# Exploring a minibinder's interface with arginyl-tRNA synthetase

The target is a bacterial arginyl-tRNA synthetase.

Target sequence: MLLNVSYTDKRITKKIDEAVGKPFTLKERWAMGGIGSPKLFITETSIGIRNLLILDNNLDQCNIELRPRGIILRFRSLLETYALVIPFYKLTLYKGDIGIYSIYRDHYYVKVKADTKAIQKFFIKLQNYKADNAPTSIDDL

Starting minibinder: GLRRIVEANSGLPPIEQLKILIQAALDEGALKDQEQKREMAAAIYQVLGEDQEERAEFLAEMVAEPDAEELMAEMLEILNQ

Computed backbone of the complex, before any changes:
């Protein structure tokens, strides 16, 4: 689900919260040592996301927020903020090339540089959280 | 300022130093502009160090928010539990 989240909208917030859960509380975020990625540099994306990024004249950056049941990948285009909302049962993460992580949801994908310890630690935290807190598929419920 | 507080309390456990730092920043109103917020973030990194880098980054992000004073007050309450 790719959404324009530039302006507060209760319908959009409800859709996000239903898909991936409500934001973690401050106490939960302290216990987890934070829930957001560092700034991630994008190396490749699916065409729909690429078409938005090219409008922003070389600002190929995103961040990832962890939610109880999935993630939110945010990027900017023309002063607007877009969110790729991915519940864990639709999330595919894998490490393709050295120092590259790939994030998939259906036909959407984003590949990012993961060449720092901080970024690698975030992806390890994400993969561990997903393994501990998500069903393998909806049919496995 | 906040650097002096960190130096004066360097013998305490990092979490106790952090509580003192947050309380002092709230008492002095030291979370109003970007300069003060940068000083607070630097002090947080100095207190927590390499061992708790992820928590330092988390708190520094909270300090950067427009409602940093409210967030820091809530954080202090959590730390005092």
């Amino acid at each position: 689900m790719l959404l324009n989240v530039s302006y507060t909208d209760k319908r959009i917030t409800k859709k996000i919260d239903e898909a991936v859960g409500k934001p973690f509380t401050l106490k939960e975020r302290w216990a987890m040592g934070g829930i957001g990625s560092p700034k991630l540099f994008i190396t490749e994306t699916s065409i729909g996301i690429r078409n938005l990024l090219i409008l922003d004249n070389n600002l190929d950056q995103c961040n990832i927020e962890l939610r109880p049941r999935g993630i939110i990948l945010r990027f900017r285009s023309l002063l607007e903020t877009y969110a790729l909302v991915i519940p864990f049962y639709k999330l595919t993460l894998y490490k393709g090339d050295i120092g590259i992580y790939s994030i998939y949801r259906d036909h959407y994908y984003v590949k990012v540089k993961a060449d720092t310890k901080a970024i690698q630690k975030f992806f390890i935290k994400l993969q561990n959280y997903k393994a501990d807190n998500a069903p393998t598929s909806i049919d496995d419920l | 300022g906040l650097r002096r507080i960190v130096e004066a309390n360097s013998g305490l456990p990092p979490i106790e130093q952090l509580k003192i730092l947050i309380q002092a920043a709230l008492d002095e109103g030291a979370l109003k502009d970007q300069e003060q917020k940068r000083e607070m973030a630097a002090a947080i990194y100095q207190v927590l160090g390499e061992d708790q880098e992820e928590r330092a980054e988390f708190l520094a992000e909270m300090v950067a928010e427009p409602d940093a004073e409210e967030l820091m007050a809530e954080m202090l309450e959590i730390l005092n539990q």

All the structures and binding changes described here are computational predictions, not experimental observations.

## Side chains across the binder's helices

Q: In which direction does R55F push the starting design's binding?

A: Downward, the model predicts. The binder's R55, on helix 4, rests against the target's W30 and G33 and donates a hydrogen bond to the W30 backbone. A phenylalanine side chain cannot make that bond, which may contribute, although the variant cannot be placed reliably on the target. The starting design remains the current lead.

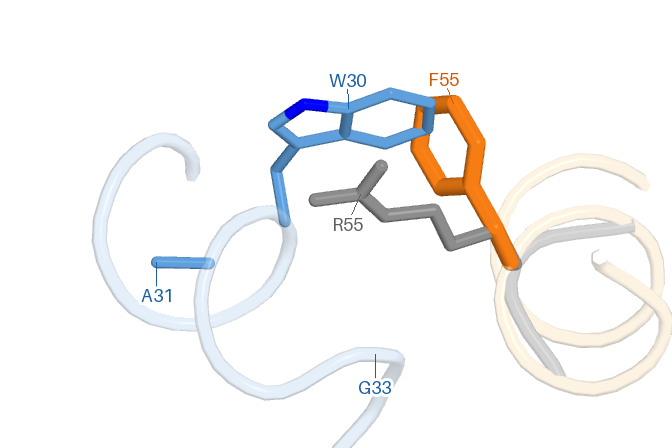
R55F is overlaid on the earlier pose near target W30, A31 and G33, with the old side chain gray, the new one orange and the target's residues blue. Each close-up shows one of several predicted models, with close polar atoms joined by dashes; the discussion ignores those that don't recur across predictions.

Q: Does M75V cost us anything in binding?

A: Yes, predicted binding falls. The binder's M75, on helix 5, lies against the target's L26 and W30. The valine design has no dependable pose, but a short, branched side chain plausibly fits this hydrophobic surface less well than flexible methionine.

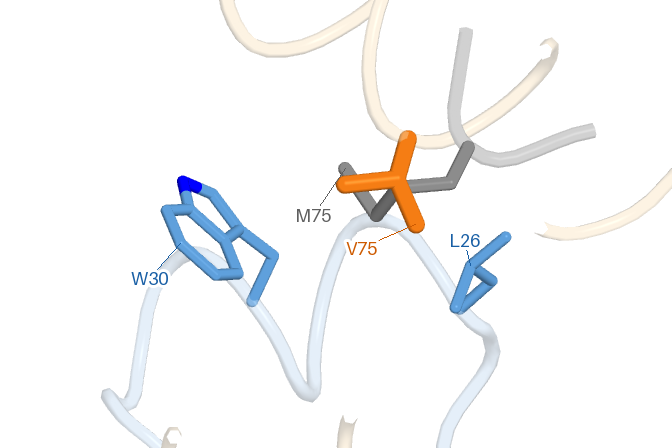
M75V is shown beside target L26 and W30.

Q: How would we characterise the effect of L26I in the binder?

A: Unfavourable: binding is expected to suffer. The binder's own L26, on helix 2, has no consistent contact with the target, and the variant's placement is uncertain. The contacts do not explain this result.

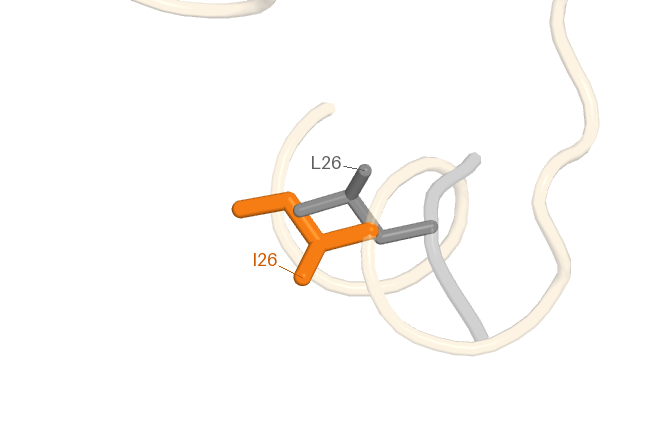
Binder L26I is overlaid on the earlier pose, with no target residue near enough to draw.

Q: What happens to binding in the E54Q variant?

A: It is predicted to drop sharply. The binder's E54, on helix 4, forms a salt bridge with the target's K125, and with glutamine the model finds no convincing arrangement. The likely problem is that glutamine keeps glutamate's bulk while giving up the charge that makes it useful here.

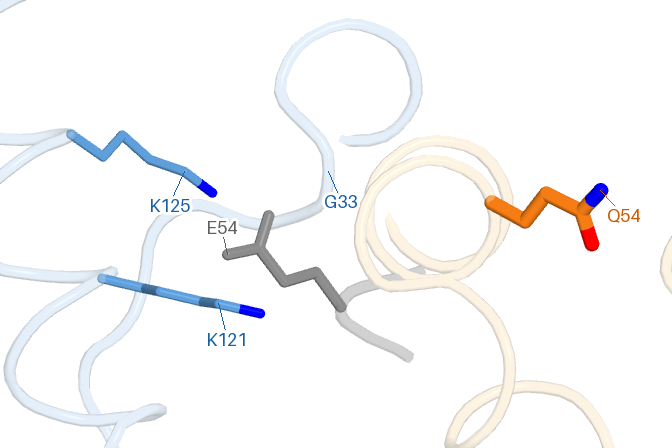
E54Q is overlaid on the earlier pose near target G33, K121 and K125.

Q: Consider I78M. Does it raise, lower or preserve binding?

A: It lowers predicted binding. The binder's I78, on helix 5, sits against the target's L26 and K27. Methionine is also hydrophobic, so isoleucine's stiffer, branched shape may be what matters, though there is no reliable pose to check.

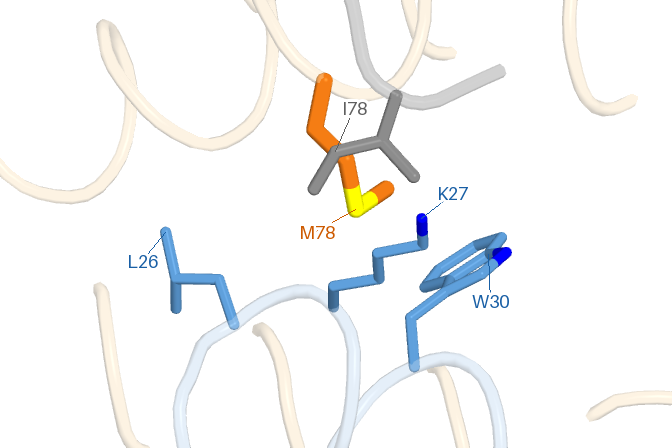
I78M is shown with target L26, K27 and W30.

Q: In which direction does M75F push binding?

A: Downward, by the model's estimate. A rigid ring replaces the methionine that meets the target's L26 and W30, and the binder's placement becomes uncertain. Taken with M75V, this suggests that hydrophobicity alone is not enough at this position. The starting design is still the current lead.

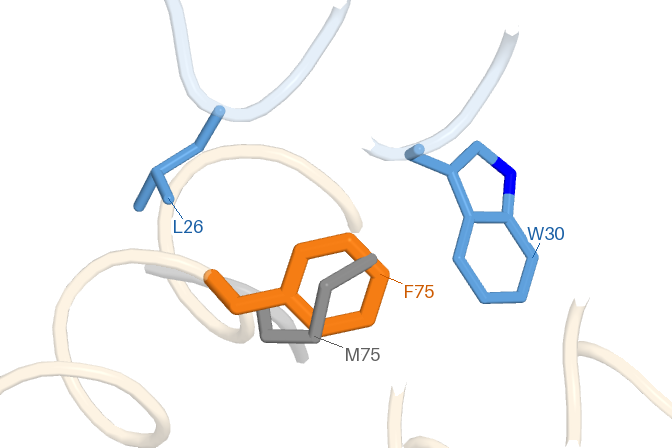
M75F is shown beside target L26 and W30.

## Helix 4 and the loop before it

Q: Does E57R cost us anything in binding?

A: No, it gains predicted binding. The binder's E57 has no lasting contact with the target, whereas arginine reaches a target loop, hydrogen bonding to the backbone of G36 and leaning on P38 as the binder shifts position. Arginine is long and, unlike glutamate, can donate hydrogen bonds to backbone carbonyls, which probably suits this loop. E57R is carried forward in the current lead.

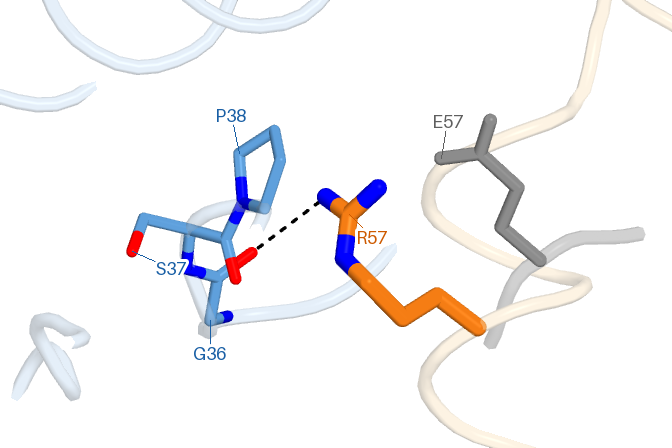
E57R is shown with target G36, S37 and P38.

Q: How would we characterise the effect of R55N+M75L?

A: Unfavourable: modelled binding suffers. The binder's N55 still meets the target's W30, but loses arginine's hydrogen bond to that residue's backbone, along with the packing and backbone-to-backbone hydrogen bond at target G33. The binder's L75 keeps methionine's contact with W30, and the overall pose moves. The visible losses are at position 55, but this design cannot separate the two substitutions, and neither is kept.

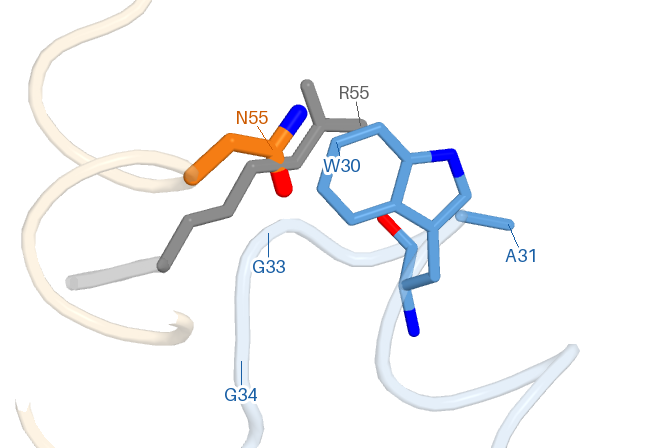
R55N is shown with target W30, A31, G33 and G34.

Q: What happens to binding in the D51E+E54G variant?

A: It is predicted to rise substantially. In the binder's loop, D51 only grazes the target's K121, and E51 has no regular partner. At binder position 54, glycine gives up the salt bridge to target K125 and lightly brushes target G33 and G34 as the binder repositions.

Removing the side chain may let helix 4 settle more comfortably against this glycine-rich loop, outweighing the lost charge pair. That is an inference, since neither substitution is tested alone. Both join E57R in the current lead.

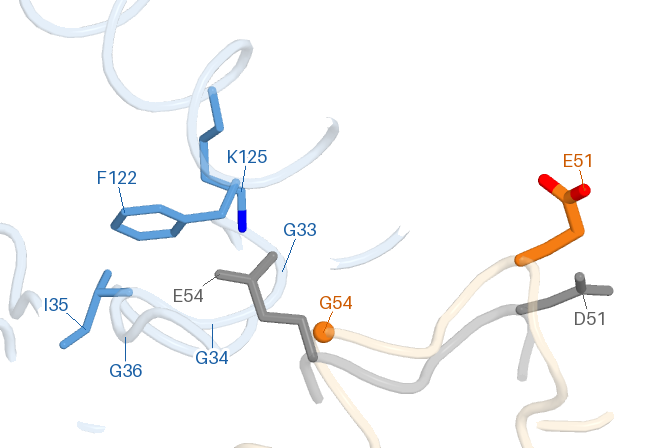
D51E+E54G is shown with target G33, G34, I35, G36, F122 and K125.

Q: Consider E53V. Does it raise, lower or preserve binding?

A: It lowers computed binding. Glutamate and valine both make only glancing contact with the target's A118, so the contacts offer no explanation. Valine's poorer tendency to form helices is one possibility. The current lead keeps E53.

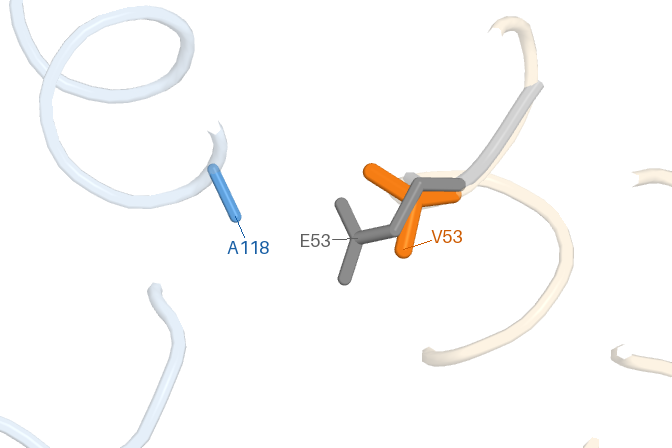
E53V is shown beside target A118.

Q: In which direction does G54N push binding?

A: Steeply downward, in the prediction. Asparagine keeps glycine's faint contacts with target G33 and G34 and also brushes A118 and K125, but the neighbouring binder residue R55 loses its backbone-to-backbone hydrogen bond with G33. This supports the idea that a side chain at position 54 obstructs the close approach of the two backbones. Glycine stays.

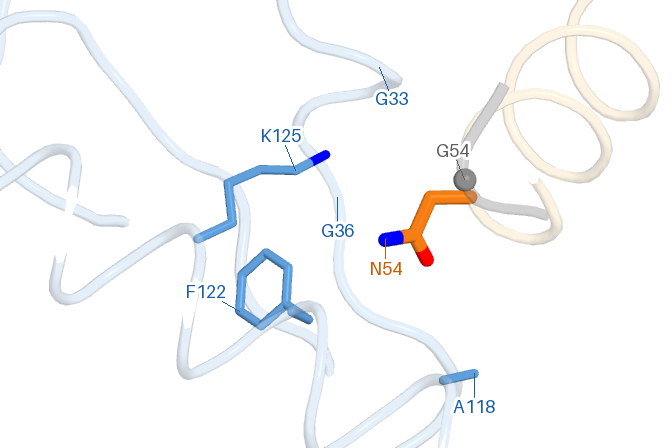
G54N is shown with target G33, G36, A118, F122 and K125.

Q: Does R55Y cost us anything in binding?

A: Yes, a great deal of predicted binding is lost. Tyrosine still lies against the target's W30 and G33, but the hydrogen bonds to their backbones disappear, and the binder's L18 loses contact with W30. As with R55F, an aromatic ring seems a poor replacement for arginine's hydrogen bonding, so R55 stays.

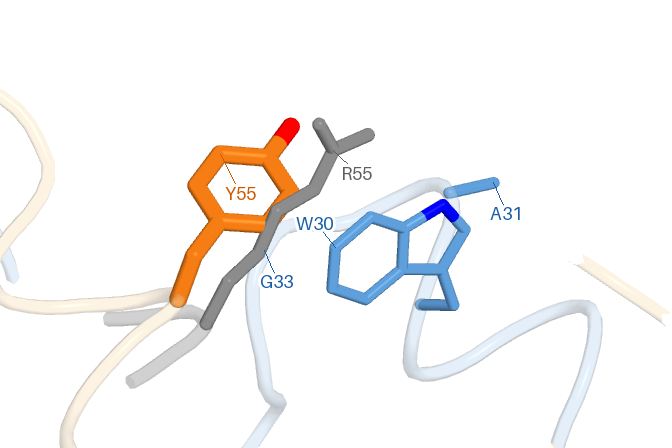
R55Y is shown with target W30, A31 and G33.

## Around the target's L26 and W30

Q: How would we characterise the effect of M62L?

A: Favourable: binding is expected to improve. At this helix 4 position, both methionine and leucine contact the target's L26, and with leucine the binder's M75 regains its own contact with that residue. Compact, less flexible leucine may help the hydrophobic side chains fit together. M62L joins the current lead.

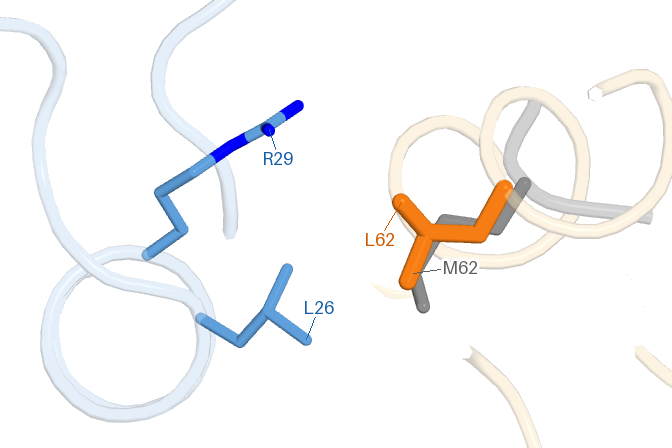
M62L is shown beside target L26 and R29.

Q: What happens to binding in the M75W variant?

A: It likely goes down, according to the model. Tryptophan keeps the contacts with target L26 and W30, and the binder's L48 now reaches W30 too. However, binder I78 loses target K27, and binder L79 loses W30. The large ring appears to disturb its helix 5 neighbours, and the current lead retains methionine.

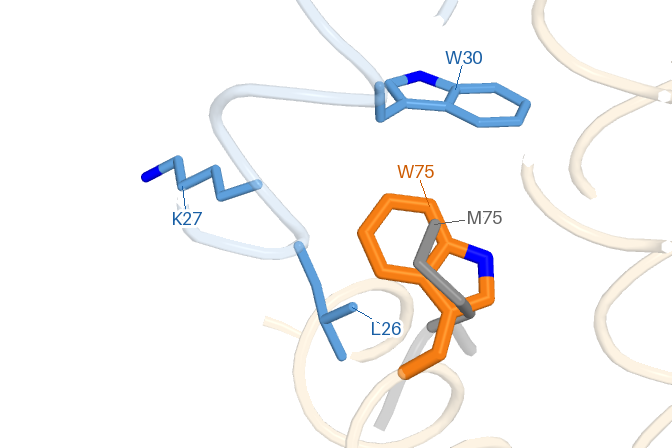
M75W is shown with target L26, K27 and W30.

Q: Consider L59W. Does it raise, lower or preserve binding?

A: It greatly lowers predicted binding. Both side chains meet the target's W30 from helix 4, while the binder's R57 loses a contact with target S37 that it makes in the current lead. So small a change hardly explains the size of the drop, though tryptophan may be too bulky here. Leucine stays.

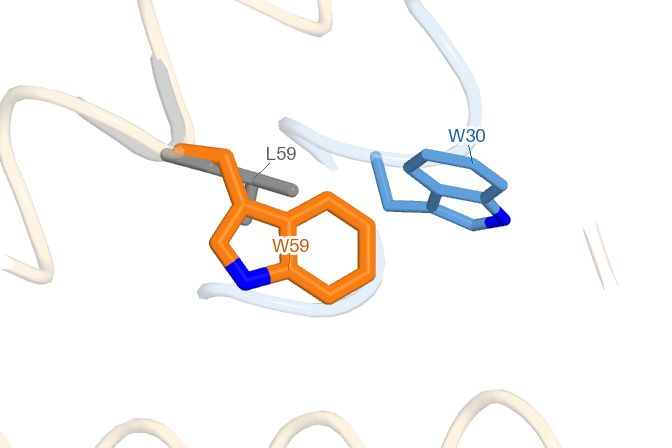
L59W is shown beside target W30.

Q: In which direction does L62Y push binding?

A: Downward, as modelled. Tyrosine maintains the contact with target L26 and adds a hydrogen bond to target R29, but the binder's R57 again parts from target S37. The added bond apparently does not make up for accommodating a larger, more polar side chain, so L62 stays.

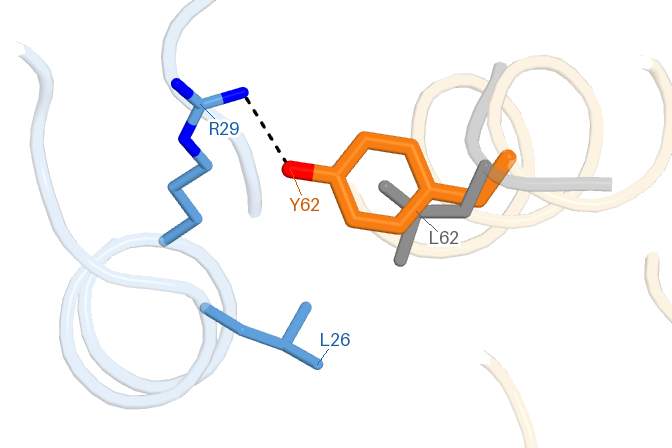
L62Y is shown beside target L26 and R29.

## The middle of helix 4

Q: Does R57F cost us anything in binding?

A: Yes, the predicted loss is large. The binder's R57 hydrogen bonds to the backbone of target G36 and lies along S37 and P38, whereas phenylalanine merely skims S37. Together with E57R, this suggests that the loop favours a long hydrogen bond donor. The current lead keeps arginine.

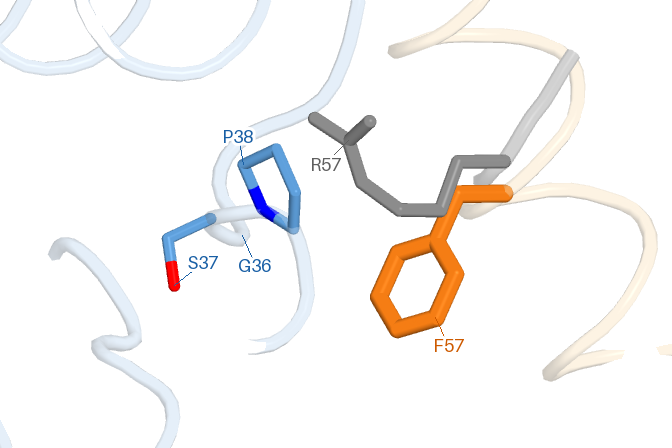
R57F is shown with target G36, S37 and P38.

Q: How would we characterise the effect of R55Q+F58Y?

A: Strongly unfavourable: computed binding suffers badly. The binder's Q55 preserves arginine's packing and hydrogen bonds with target W30 and G33. The binder's F58 spans target L26, R29 and W30, but Y58 retains only R29. Elsewhere, binder R57 loses target S37 and binder M75 loses target L26.

Tyrosine's hydroxyl may pull the ring away from its hydrophobic seat, but the lost charge at position 55 could also matter, and neither substitution is tested alone. The pair is not kept.

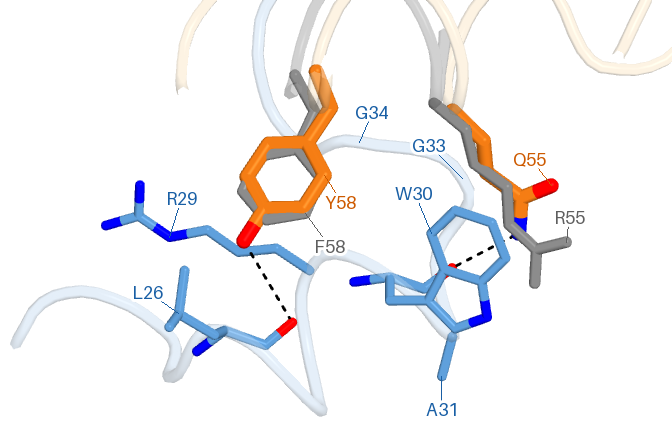
R55Q+F58Y is shown with target L26, R29, W30, A31, G33 and G34.

## The whole interface

The best design carries D51E+E54G+E57R+M62L. It is predicted to bind far better than the starting design, and its interface is modelled with confidence.

Final sequence: GLRRIVEANSGLPPIEQLKILIQAALDEGALKDQEQKREMAAAIYQVLGEEQEGRARFLAELVAEPDAEELMAEMLEILNQ

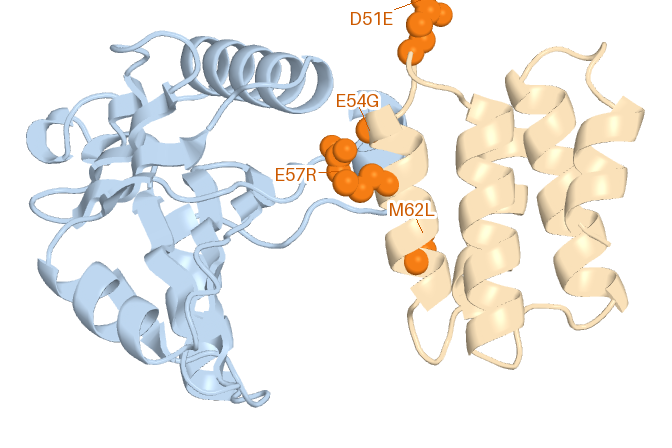
The final complex is shown with the target pale blue, the binder pale orange and the side chains that differ from the start as orange spheres.

The predictions favour a closely fitted hydrophobic surface around the target's L26 and W30. Binder residues I15, L18, L59 and L79 meet W30, while L62, E74 and I78 meet L26, and F58 and M75 bridge the two. At the edge, the binder's Q81 hydrogen bonds to target K27. Among the side chains tried, the model prefers leucine at binder positions 59 and 62, methionine at 75 and isoleucine at 78. Phenylalanine at 58 is also worth keeping, though the evidence comes from a paired substitution.

Along the target's G33 to P38 loop and the helix just before it, the predictions favour hydrogen bonds to the backbone. Arginine at binder positions 55 and 57 supplies them, and glycine at 54, introduced alongside E51, appears to leave room for a close approach.

The binder substitutions to avoid, on these predictions, are aromatic rings at 55, 57, 59, 62 and 75, neutral amides at 54, valine at 53 or 75, and isoleucine at 26.